# Swapping side chains in a minibinder for a Streptomyces hexapeptide repeat protein

The target is a transferase family hexapeptide repeat protein from Streptomyces.

Target sequence: MISVCPVDHQGARRRIVRALGLPPHRYPAIVHRTAVIDPGCTVGHGTVLMPMVCVLPGVTIGDHVIVRPHTMMAADVVVRDYGTVAAQVFLGRRAVVEENAYVGAGAKVRGYASVGSGSVIGMGSPVLGHVPRGETWAGNPLRRLAPASRLTDRGPT

Starting binder sequence: MQRYDFLKVQIGDRSYYIAYNEEEKEVFVFAEEDGILFIVAEDVSDEELSKLIREALDKNGIKI

Structure prediction before any mutation:
């Protein structure tokens, strides 16, 4: 079976932004009025925080990050540039989402866990430790997914 | 940090979010394709898209 993997979507934003070559001030942070951002947080340029996102103290959100509705980030979480955090995700205290990583809707990331650069976490998955860069993991319990045949042919996504 | 309300519009087969702040007279547009959001740069000159966005703002009573 060929599976449509969010990995293709994960690379598109970084590629498009780099191709446009616009200066950072063309990409202000866009924060929905209902989002809650506690003290000590940073939100980089080009980042979008969708409705009802909740960001606890000390969180660092980099540039061109997308955080979809109802996602909650506990204290001192780090989401690096081009990360995508889908809807209804929980990021536990001091969890790290590395550059260009994708965290699927409803995933729960344990405190201190990490999602490696360019990796993909499937919808609803519990992440209890470190997910290596470039890998796709999903399921409960969390398991590495073998690449589908189309995934071995992906470009700069 | 400025805050925005979002208006979602369907134009053709693509969804757009219009993020707006009436007080600051600011509008930003995102395209959504296959669950990915990306910002439409303000110097993208698609006159028809710009018209449709203005119509959506006017229809919803948003003064920008």
């Amino acid at each position: 079976m060929i599976s449509v993997c969010p990995v293709d979507h994960q690379g598109a934003r970084r590629r498009i932004v780099r191709a446009l070559g616009l200066p950072p001030h063309r990409y202000p942070a866009i924060v929905h009025r209902t989002a809650v951002i506690d003290p000590g947080c940073t939100v980089g340029h080009g980042t979008v925080l969708m409705p009802m996102v909740c960001v606890l103290p000390g969180v660092t959100i980099g540039d061109h990050v997308i955080v979809r509705p109802h996602t909650m980030m506990a204290a001192d979480v780090v989401v690096r540039d081009y990360g995508t955090v889908a809807a209804q995700v929980f990021l536990g205290r001091r969890a790290v989402v590395e550059e260009n990583a994708y965290v699927g809707a409803g995933a729960k990331v344990r405190g201190y866990a990490s999602v490696g650069s360019g990796s993909v976490i499937g919808m609803g998955s519990p992440v209890l430790g470190h997910v290596p860069r470039g890998e796709t993991w999903a399921g409960n319990p969390l398991r590495r997914l073998a690449p589908a045949s189309r995934l071995t042919d992906r470009g700069p996504t | 940090m400025q805050r925005y309300d979002f208006l979602k519009v369907q134009i053709g087969d693509r969804s757009y979010y219009i993020a707006y702040n009436e007080e600051e007279k600011e509008v930003f547009v995102f395209a959504e394709e296959d669950g990915i959001l990306f910002i439409v740069a303000e110097d993208v000159s698609d006159e028809e898209l710009s018209k449709l966005i203005r119509e959506a703002l006017d229809k919803n009573g948003i003064k920008i």

All structures and binding effects here are computed predictions that only experiments could confirm.

## F28Y and D34G

Q: The starting design is our first reference, the best binder so far. Its F28 rests on target P28 and I30, and its D34 on target H9. Are F28Y and D34G predicted to harm or help the complex?

A: They harm it greatly, and the mutant cannot be placed reliably on the target. A hydroxyl beside a nonpolar patch or a floppier loop could be responsible.

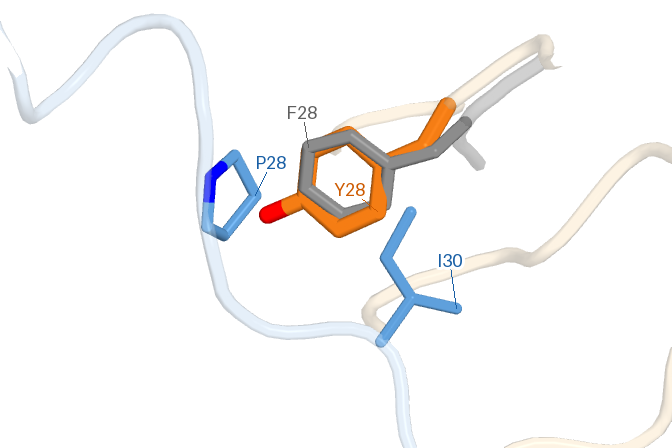
F28Y beside target P28 and I30, with the old side chain gray, the new one orange and target residues blue. Throughout, dashed lines are the polar contacts of just the one model drawn; the text goes by what most predictions agree on, which may be fewer bonds.

## R3E, Y17L, F28L and D43Y

Q: Binder R3 touches target V31, R33 and A35, and binder Y17 touches M50. Binder F28 covers target P28 and I30, while D43 forms a salt bridge with target R26. Could you say whether R3E, Y17L, F28L and D43Y favor predicted binding?

A: No, they are strongly unfavorable, and no dependable pose emerges. Two aromatic rings and a charge pair go at once, so the blame cannot be assigned.

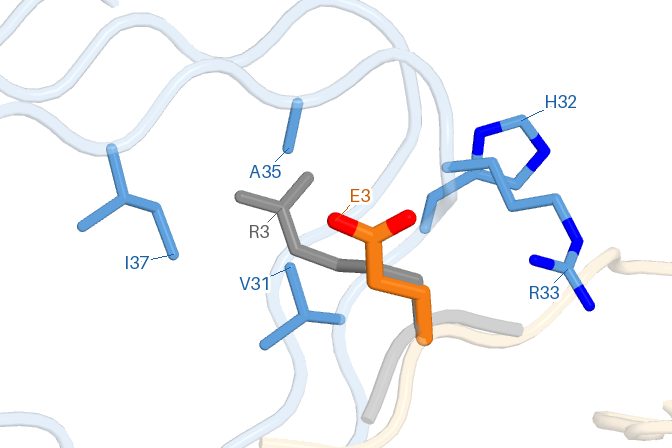
R3E near target V31, R33 and A35.

## F38P

Q: Binder F38 sits in a loop without lasting target contact. Does F38P disrupt the modelled association?

A: No, it promotes association, and this mutant becomes the reference. The binder shifts, bringing P38 against target L20 and L22. Binder F30 gains target M50, I36 gains Y27, and the E33 backbone hydrogen-bonds to R13, although binder F6 leaves target V48 and D34 leaves H9. Proline restricts the backbone, which may hold the loop in a better-fitting shape.

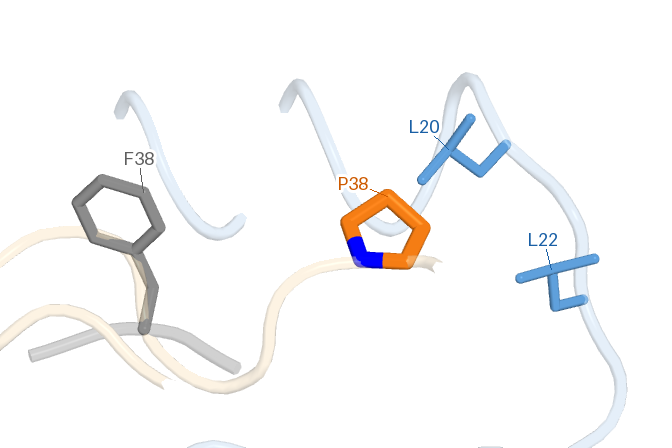
F38P with target L20 and L22, the old binder laid onto the new pose.

## E26L and G35N

Q: Binder E26, on a strand, has no regular target contact, and loop residue G35 only grazes target R13 and I66. Hypothetically, would E26L and G35N make binding worse or better?

A: Worse, by prediction. L26 still makes no lasting contact, while N35 reaches target A12. The pose moves and binder D43 pairs with target R26, but E33 loses target R13 and I36 loses Y27 and I30. That lost loop packing may outweigh the gains.

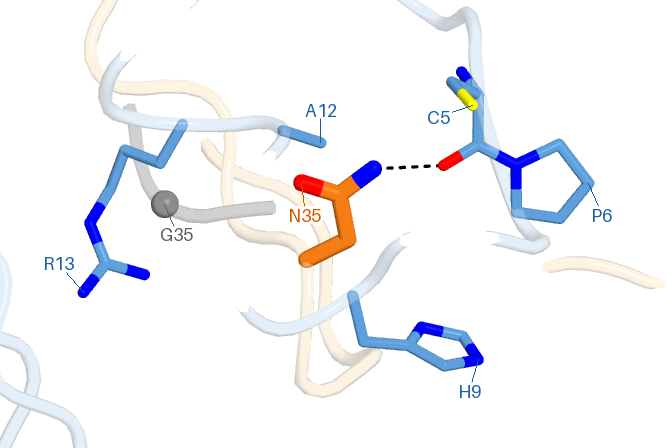
G35N near target H9, A12 and R13, the old binder laid onto the new pose.

## F6Y and G35F

Q: Binder F6, on the first strand, nestles among target I30, H32, M50 and P51, while G35 skims R13 and I66. How does a mutant with F6Y and G35F fare against the reference?

A: It is predicted to fare far worse. Y6 keeps the packing and adds hydrogen bonds to the target backbone at I30, H32 and L49, but F35 finds no stable partner. The binder shifts, loosening its hold on target R13, Y27 and R33. Either a hydroxyl in a snug site or a bulky ring in the loop might displace it.

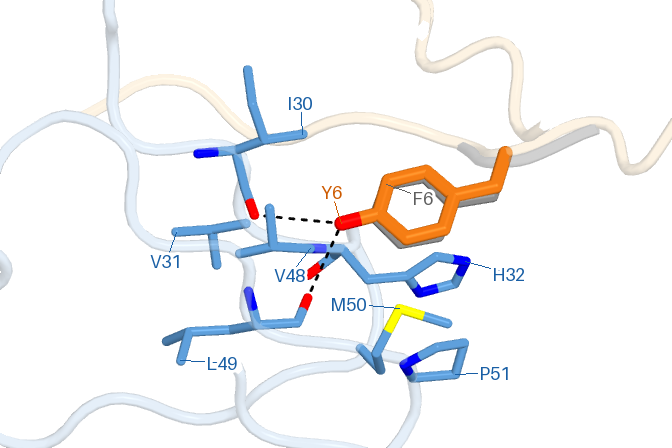
F6Y among target I30, H32, L49, M50 and P51.

## F6V and F30L

Q: Binder F6 touches target I30, H32, M50 and P51, and F30, on the third strand, covers target V48 and M50. Are F6V and F30L harmful or helpful?

A: Very harmful, in the prediction. The pose changes, with V6 keeping only target H32 and L30 only V48. The smaller side chains probably cannot span this hydrophobic surface as the rings do.

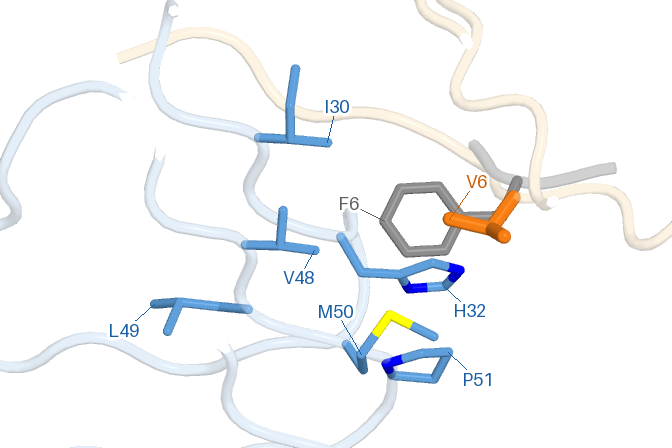
F6V near target I30, H32, M50 and P51.

## F30Y

Q: Binder F30 lies against target V48 and M50. Is F30Y a favorable change?

A: No, it is computed to be unfavorable. Y30 holds target V48 but loses M50. Binder F6 picks up V48, while E33 drops its bond to target R13. This lone swap suggests that a polar hydroxyl suits the greasy patch poorly.

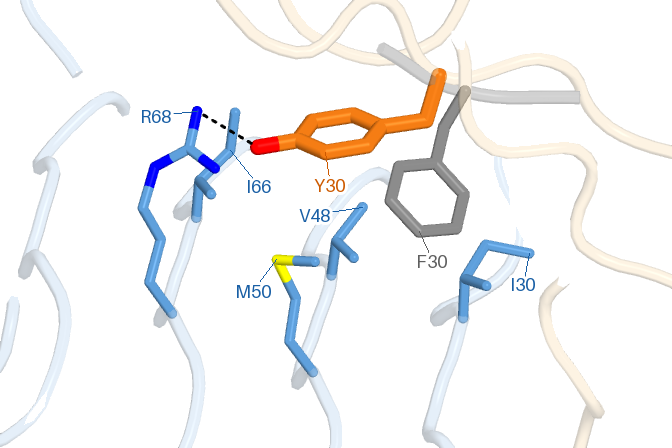
F30Y beside target V48 and M50.

## Y4D and I36W

Q: Binder Y4 leans on target I30 and makes backbone hydrogen bonds with V31 and R33. Binder I36 fits among target Y27, P28, I30, G46 and V48. Do Y4D and I36W disrupt association?

A: Yes, predicted association suffers severely, and the mutant has no trustworthy placement. Aspartate brings charge to a nonpolar contact, and tryptophan may overfill the site of I36. Either could suffice.

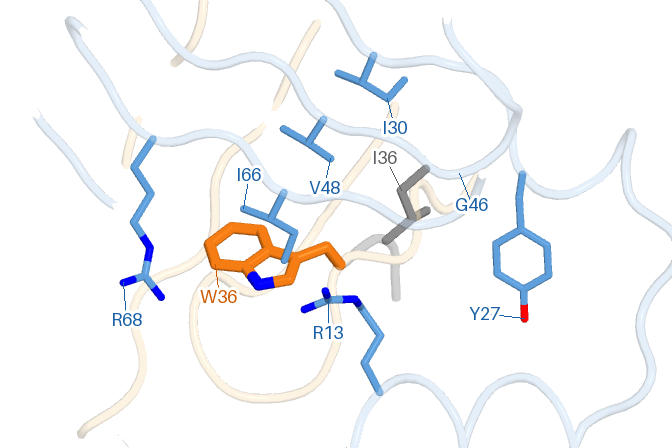
I36W near target Y27, I30, G46 and V48, the mutant laid onto the earlier design's pose.

## M1V, Y4H, F6L and F28I

Q: Binder M1 touches target V31 and V43, while Y4, F6 and F28 gather around target I30. Would M1V, Y4H, F6L and F28I make binding worse or better?

A: Much worse, as modelled, with the binder's position left uncertain. Every swap shrinks a side chain, so thinner hydrophobic coverage is a plausible shared cause.

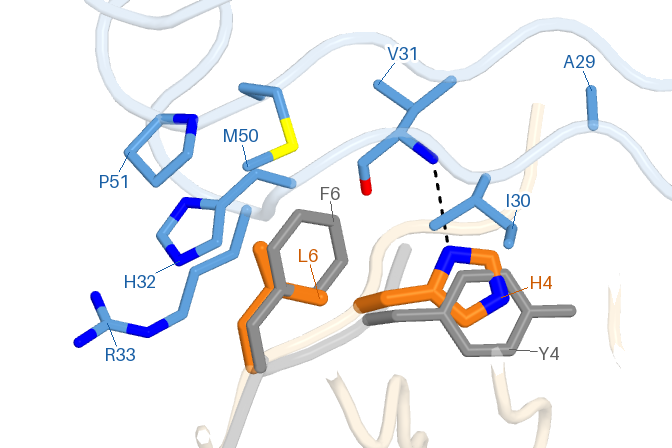
Y4H and F6L near target I30, H32, M50 and P51.

## I53V

Q: Binder I53 lies in the helix and does not engage the target. How does the I53V mutant compare with the reference?

A: It is expected to fare about equally, so the reference stays. V53 also makes no lasting contact, and one carbon fewer away from the interface apparently matters little.

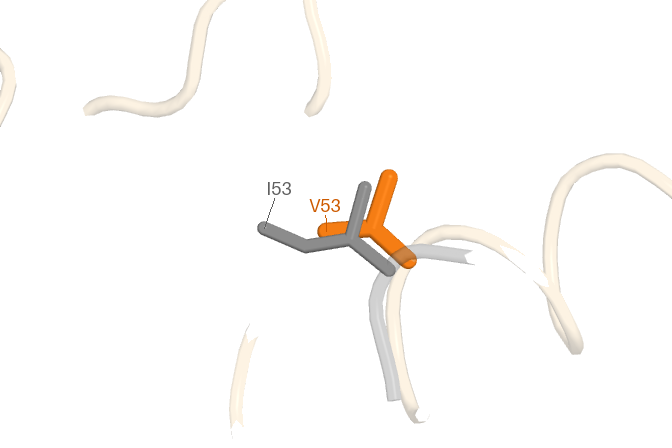
I53V, with no target residue close enough to draw.

## R3E, Y4F, F6I and F28L

Q: Binder R3 hydrogen-bonds to the target backbone at H32, R33 and A35. Binder Y4, F6 and F28 share target I30, with F6 also reaching H32, M50 and P51. Do R3E, Y4F, F6I and F28L harm or help?

A: They do major predicted harm. F4 and L28 preserve the old contacts, but E3 merely touches target R33, and I6 only H32. Although binder E32 gains a salt bridge to target R68, the losses at positions 3 and 6 seem the likeliest cause.

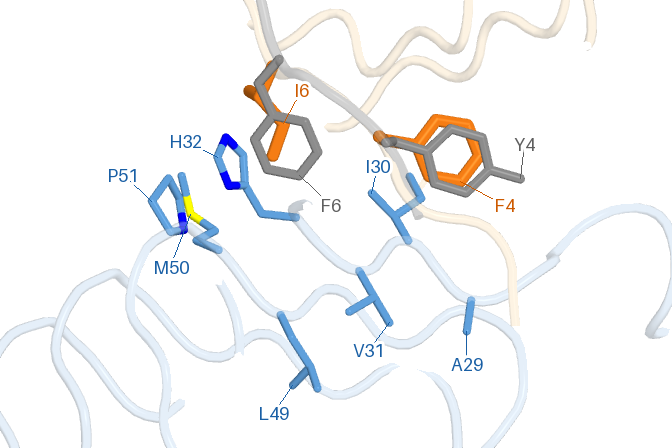
Y4F and F6I near target I30, H32, M50 and P51.

## E32D, I36P, P38F and L52K

Q: The backbone of binder E32 bonds to target R68. Binder I36 occupies the target patch around I30 and V48, P38 touches target L20 and L22, and helix residue L52 has no target partner. Are E32D, I36P, P38F and L52K favorable?

A: No, the prediction is unfavorable. D32 adds a salt bridge to target R68 and K52 stays clear, but in a shifted pose P36 moves to target I66 and F38 to Y27. Giving up the packing of I36 and the helpful P38 probably costs more than the bridge returns.

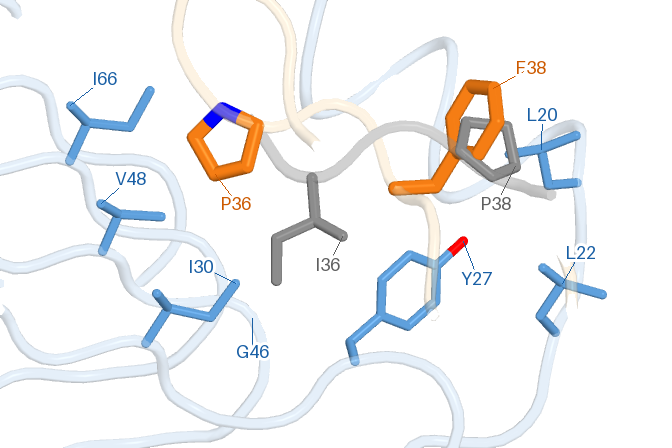
I36P and P38F near target L20, L22, Y27, I30 and I66.

## R3Q and D5L

Q: Binder R3 bonds to the target backbone at H32, R33 and A35, and binder D5 forms a salt bridge with target R33. Do R3Q and D5L disrupt association?

A: Yes, modelled association is badly disrupted. Both new residues touch target R33, but their predecessors' hydrogen bonds and salt bridge vanish. Extra packing elsewhere on target I30 and V48 apparently cannot replace these polar anchors.

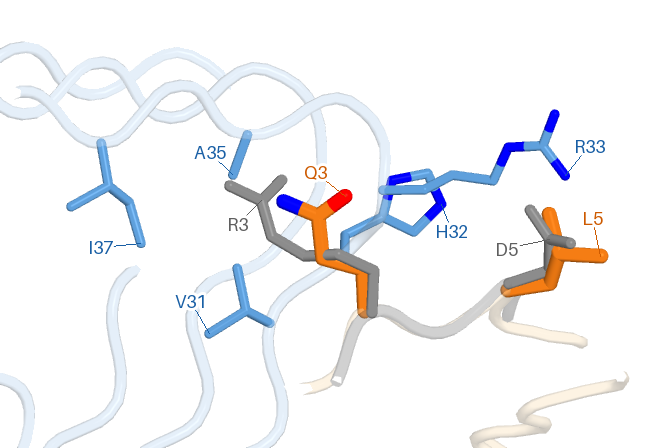
R3Q and D5L near target H32, R33 and A35.

## Y17W and F30T

Q: Binder Y17, on the second strand, meets target M50, and F30 meets V48 and M50. Would Y17W and F30T worsen or improve binding?

A: They are expected to worsen it. W17 retains target M50, but T30 loses contact and the binder shifts. Threonine is probably too short and polar to stand in for the ring.

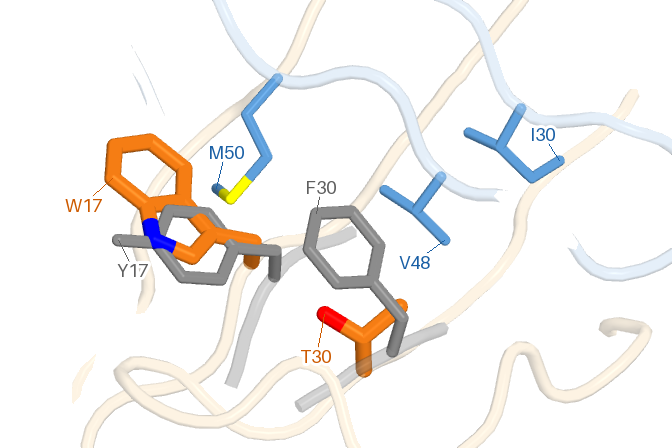
F30T and Y17W near target I30, V48 and M50.

## I36P

Q: Binder I36 packs against target Y27, P28, I30, G46 and V48. How does the mutant with I36P alone fare?

A: It fares worse in the prediction. P36 has no consistent partner, and as the pose shifts, binder L37 gains target I16 while P38 loses L20. In this loop arrangement, proline seems unable to supply the packing that isoleucine does.

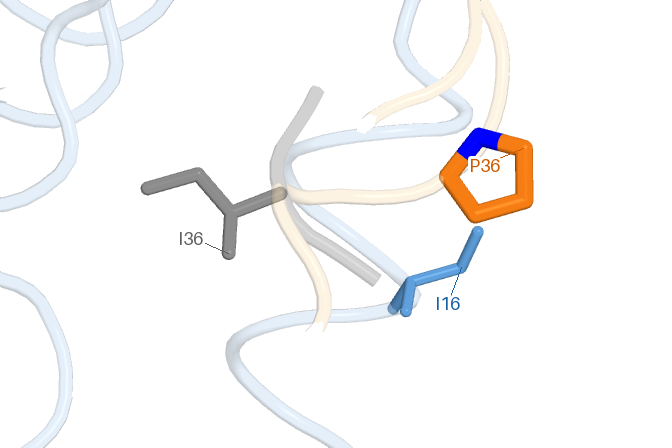
I36P with target I16, the old binder laid onto the new pose.

## E32D, G35N, L37V and S50A

Q: Binder E32 bonds through its backbone to target R68, and G35 brushes target R13 and I66. Binder L37 and helix residue S50 lack regular contacts. Are E32D, G35N, L37V and S50A harmful or helpful?

A: Helpful, by prediction, and all four pass into the new reference. The pose shifts. D32 forms a salt bridge with target R68, N35 hydrogen-bonds to target R13 and the H9 backbone, and V37 settles against target R13, I16, V17 and Y27. A50 stays out of contact, and I36 leaves target Y27 and I30.

The loop's new grip on the target helix may explain the gain. No single swap earns the credit, since E32D and G35N each appeared earlier in a poorer mutant.

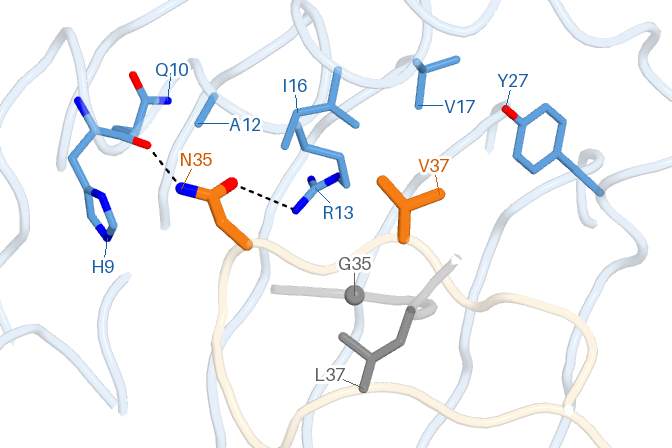
G35N and L37V near target H9, R13, I16, V17 and Y27, the old binder laid onto the new pose.

## E33D and I36P

Q: Binder E33 now bonds through its backbone to target R68, and I36 touches only target I66. Are E33D and I36P favorable?

A: Yes, they are predicted to be favorable, and both are kept. D33 and P36 preserve those contacts. Binder N35 gains target A12 but loses a hydrogen bond to R13, and D34 leaves target Y102, so the contacts do not clearly explain the gain. Proline may be acceptable now because position 36 has already left its old patch.

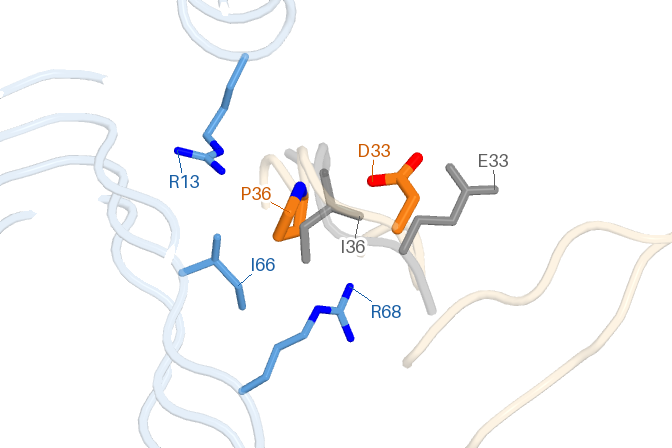
E33D and I36P near target R13, I66 and R68.

## What this target wants

The best design carries E32D, E33D, G35N, I36P, L37V, F38P and S50A. It is predicted to bind far better than the start, with a confidently modelled interface.

Final binder sequence: MQRYDFLKVQIGDRSYYIAYNEEEKEVFVFADDDNPVPIVAEDVSDEELAKLIREALDKNGIKI

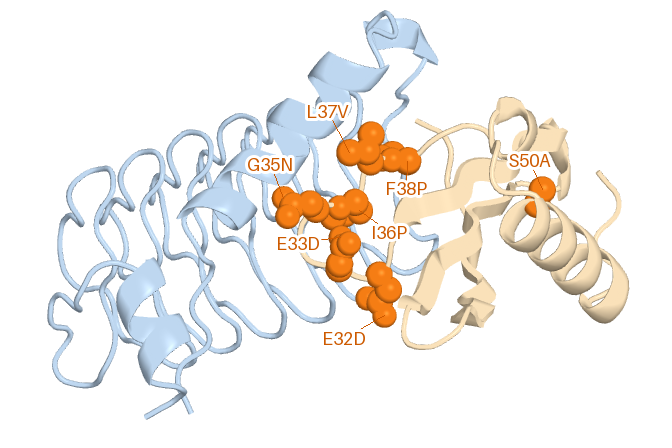
The whole final complex, with the target pale blue, the binder pale orange and side chains that differ from the start as orange spheres.

The predictions favor aromatic cover over the target's hydrophobic surface at P28, I30, V48, M50 and P51, supplied by binder Y4, F6, Y17, F28 and F30. Only position 30 was tested alone, and it prefers phenylalanine to tyrosine.

Around this core, the favored design keeps binder M1 against target V31, I37 and V43, and R3 and Y4 hydrogen-bonded to the target backbone near R33. Aspartates at binder positions 5, 32 and 43 pair with target R33, R68 and R26, respectively.

In the binder loop, the predictions favor a polar N35 by target H9 and R13, followed by compact nonpolar residues: P36 on target I66, V37 on I16, V17 and Y27, and P38 now on I30, G46 and V48.

They argue against shrinking the rings at binder positions 6 and 30, removing R3 and D5, or placing bulky aromatics at 35 and 36, though this evidence comes from combined swaps. Loop swaps are best judged in context, because the same proline can accompany a predicted loss in one pose and a gain in another.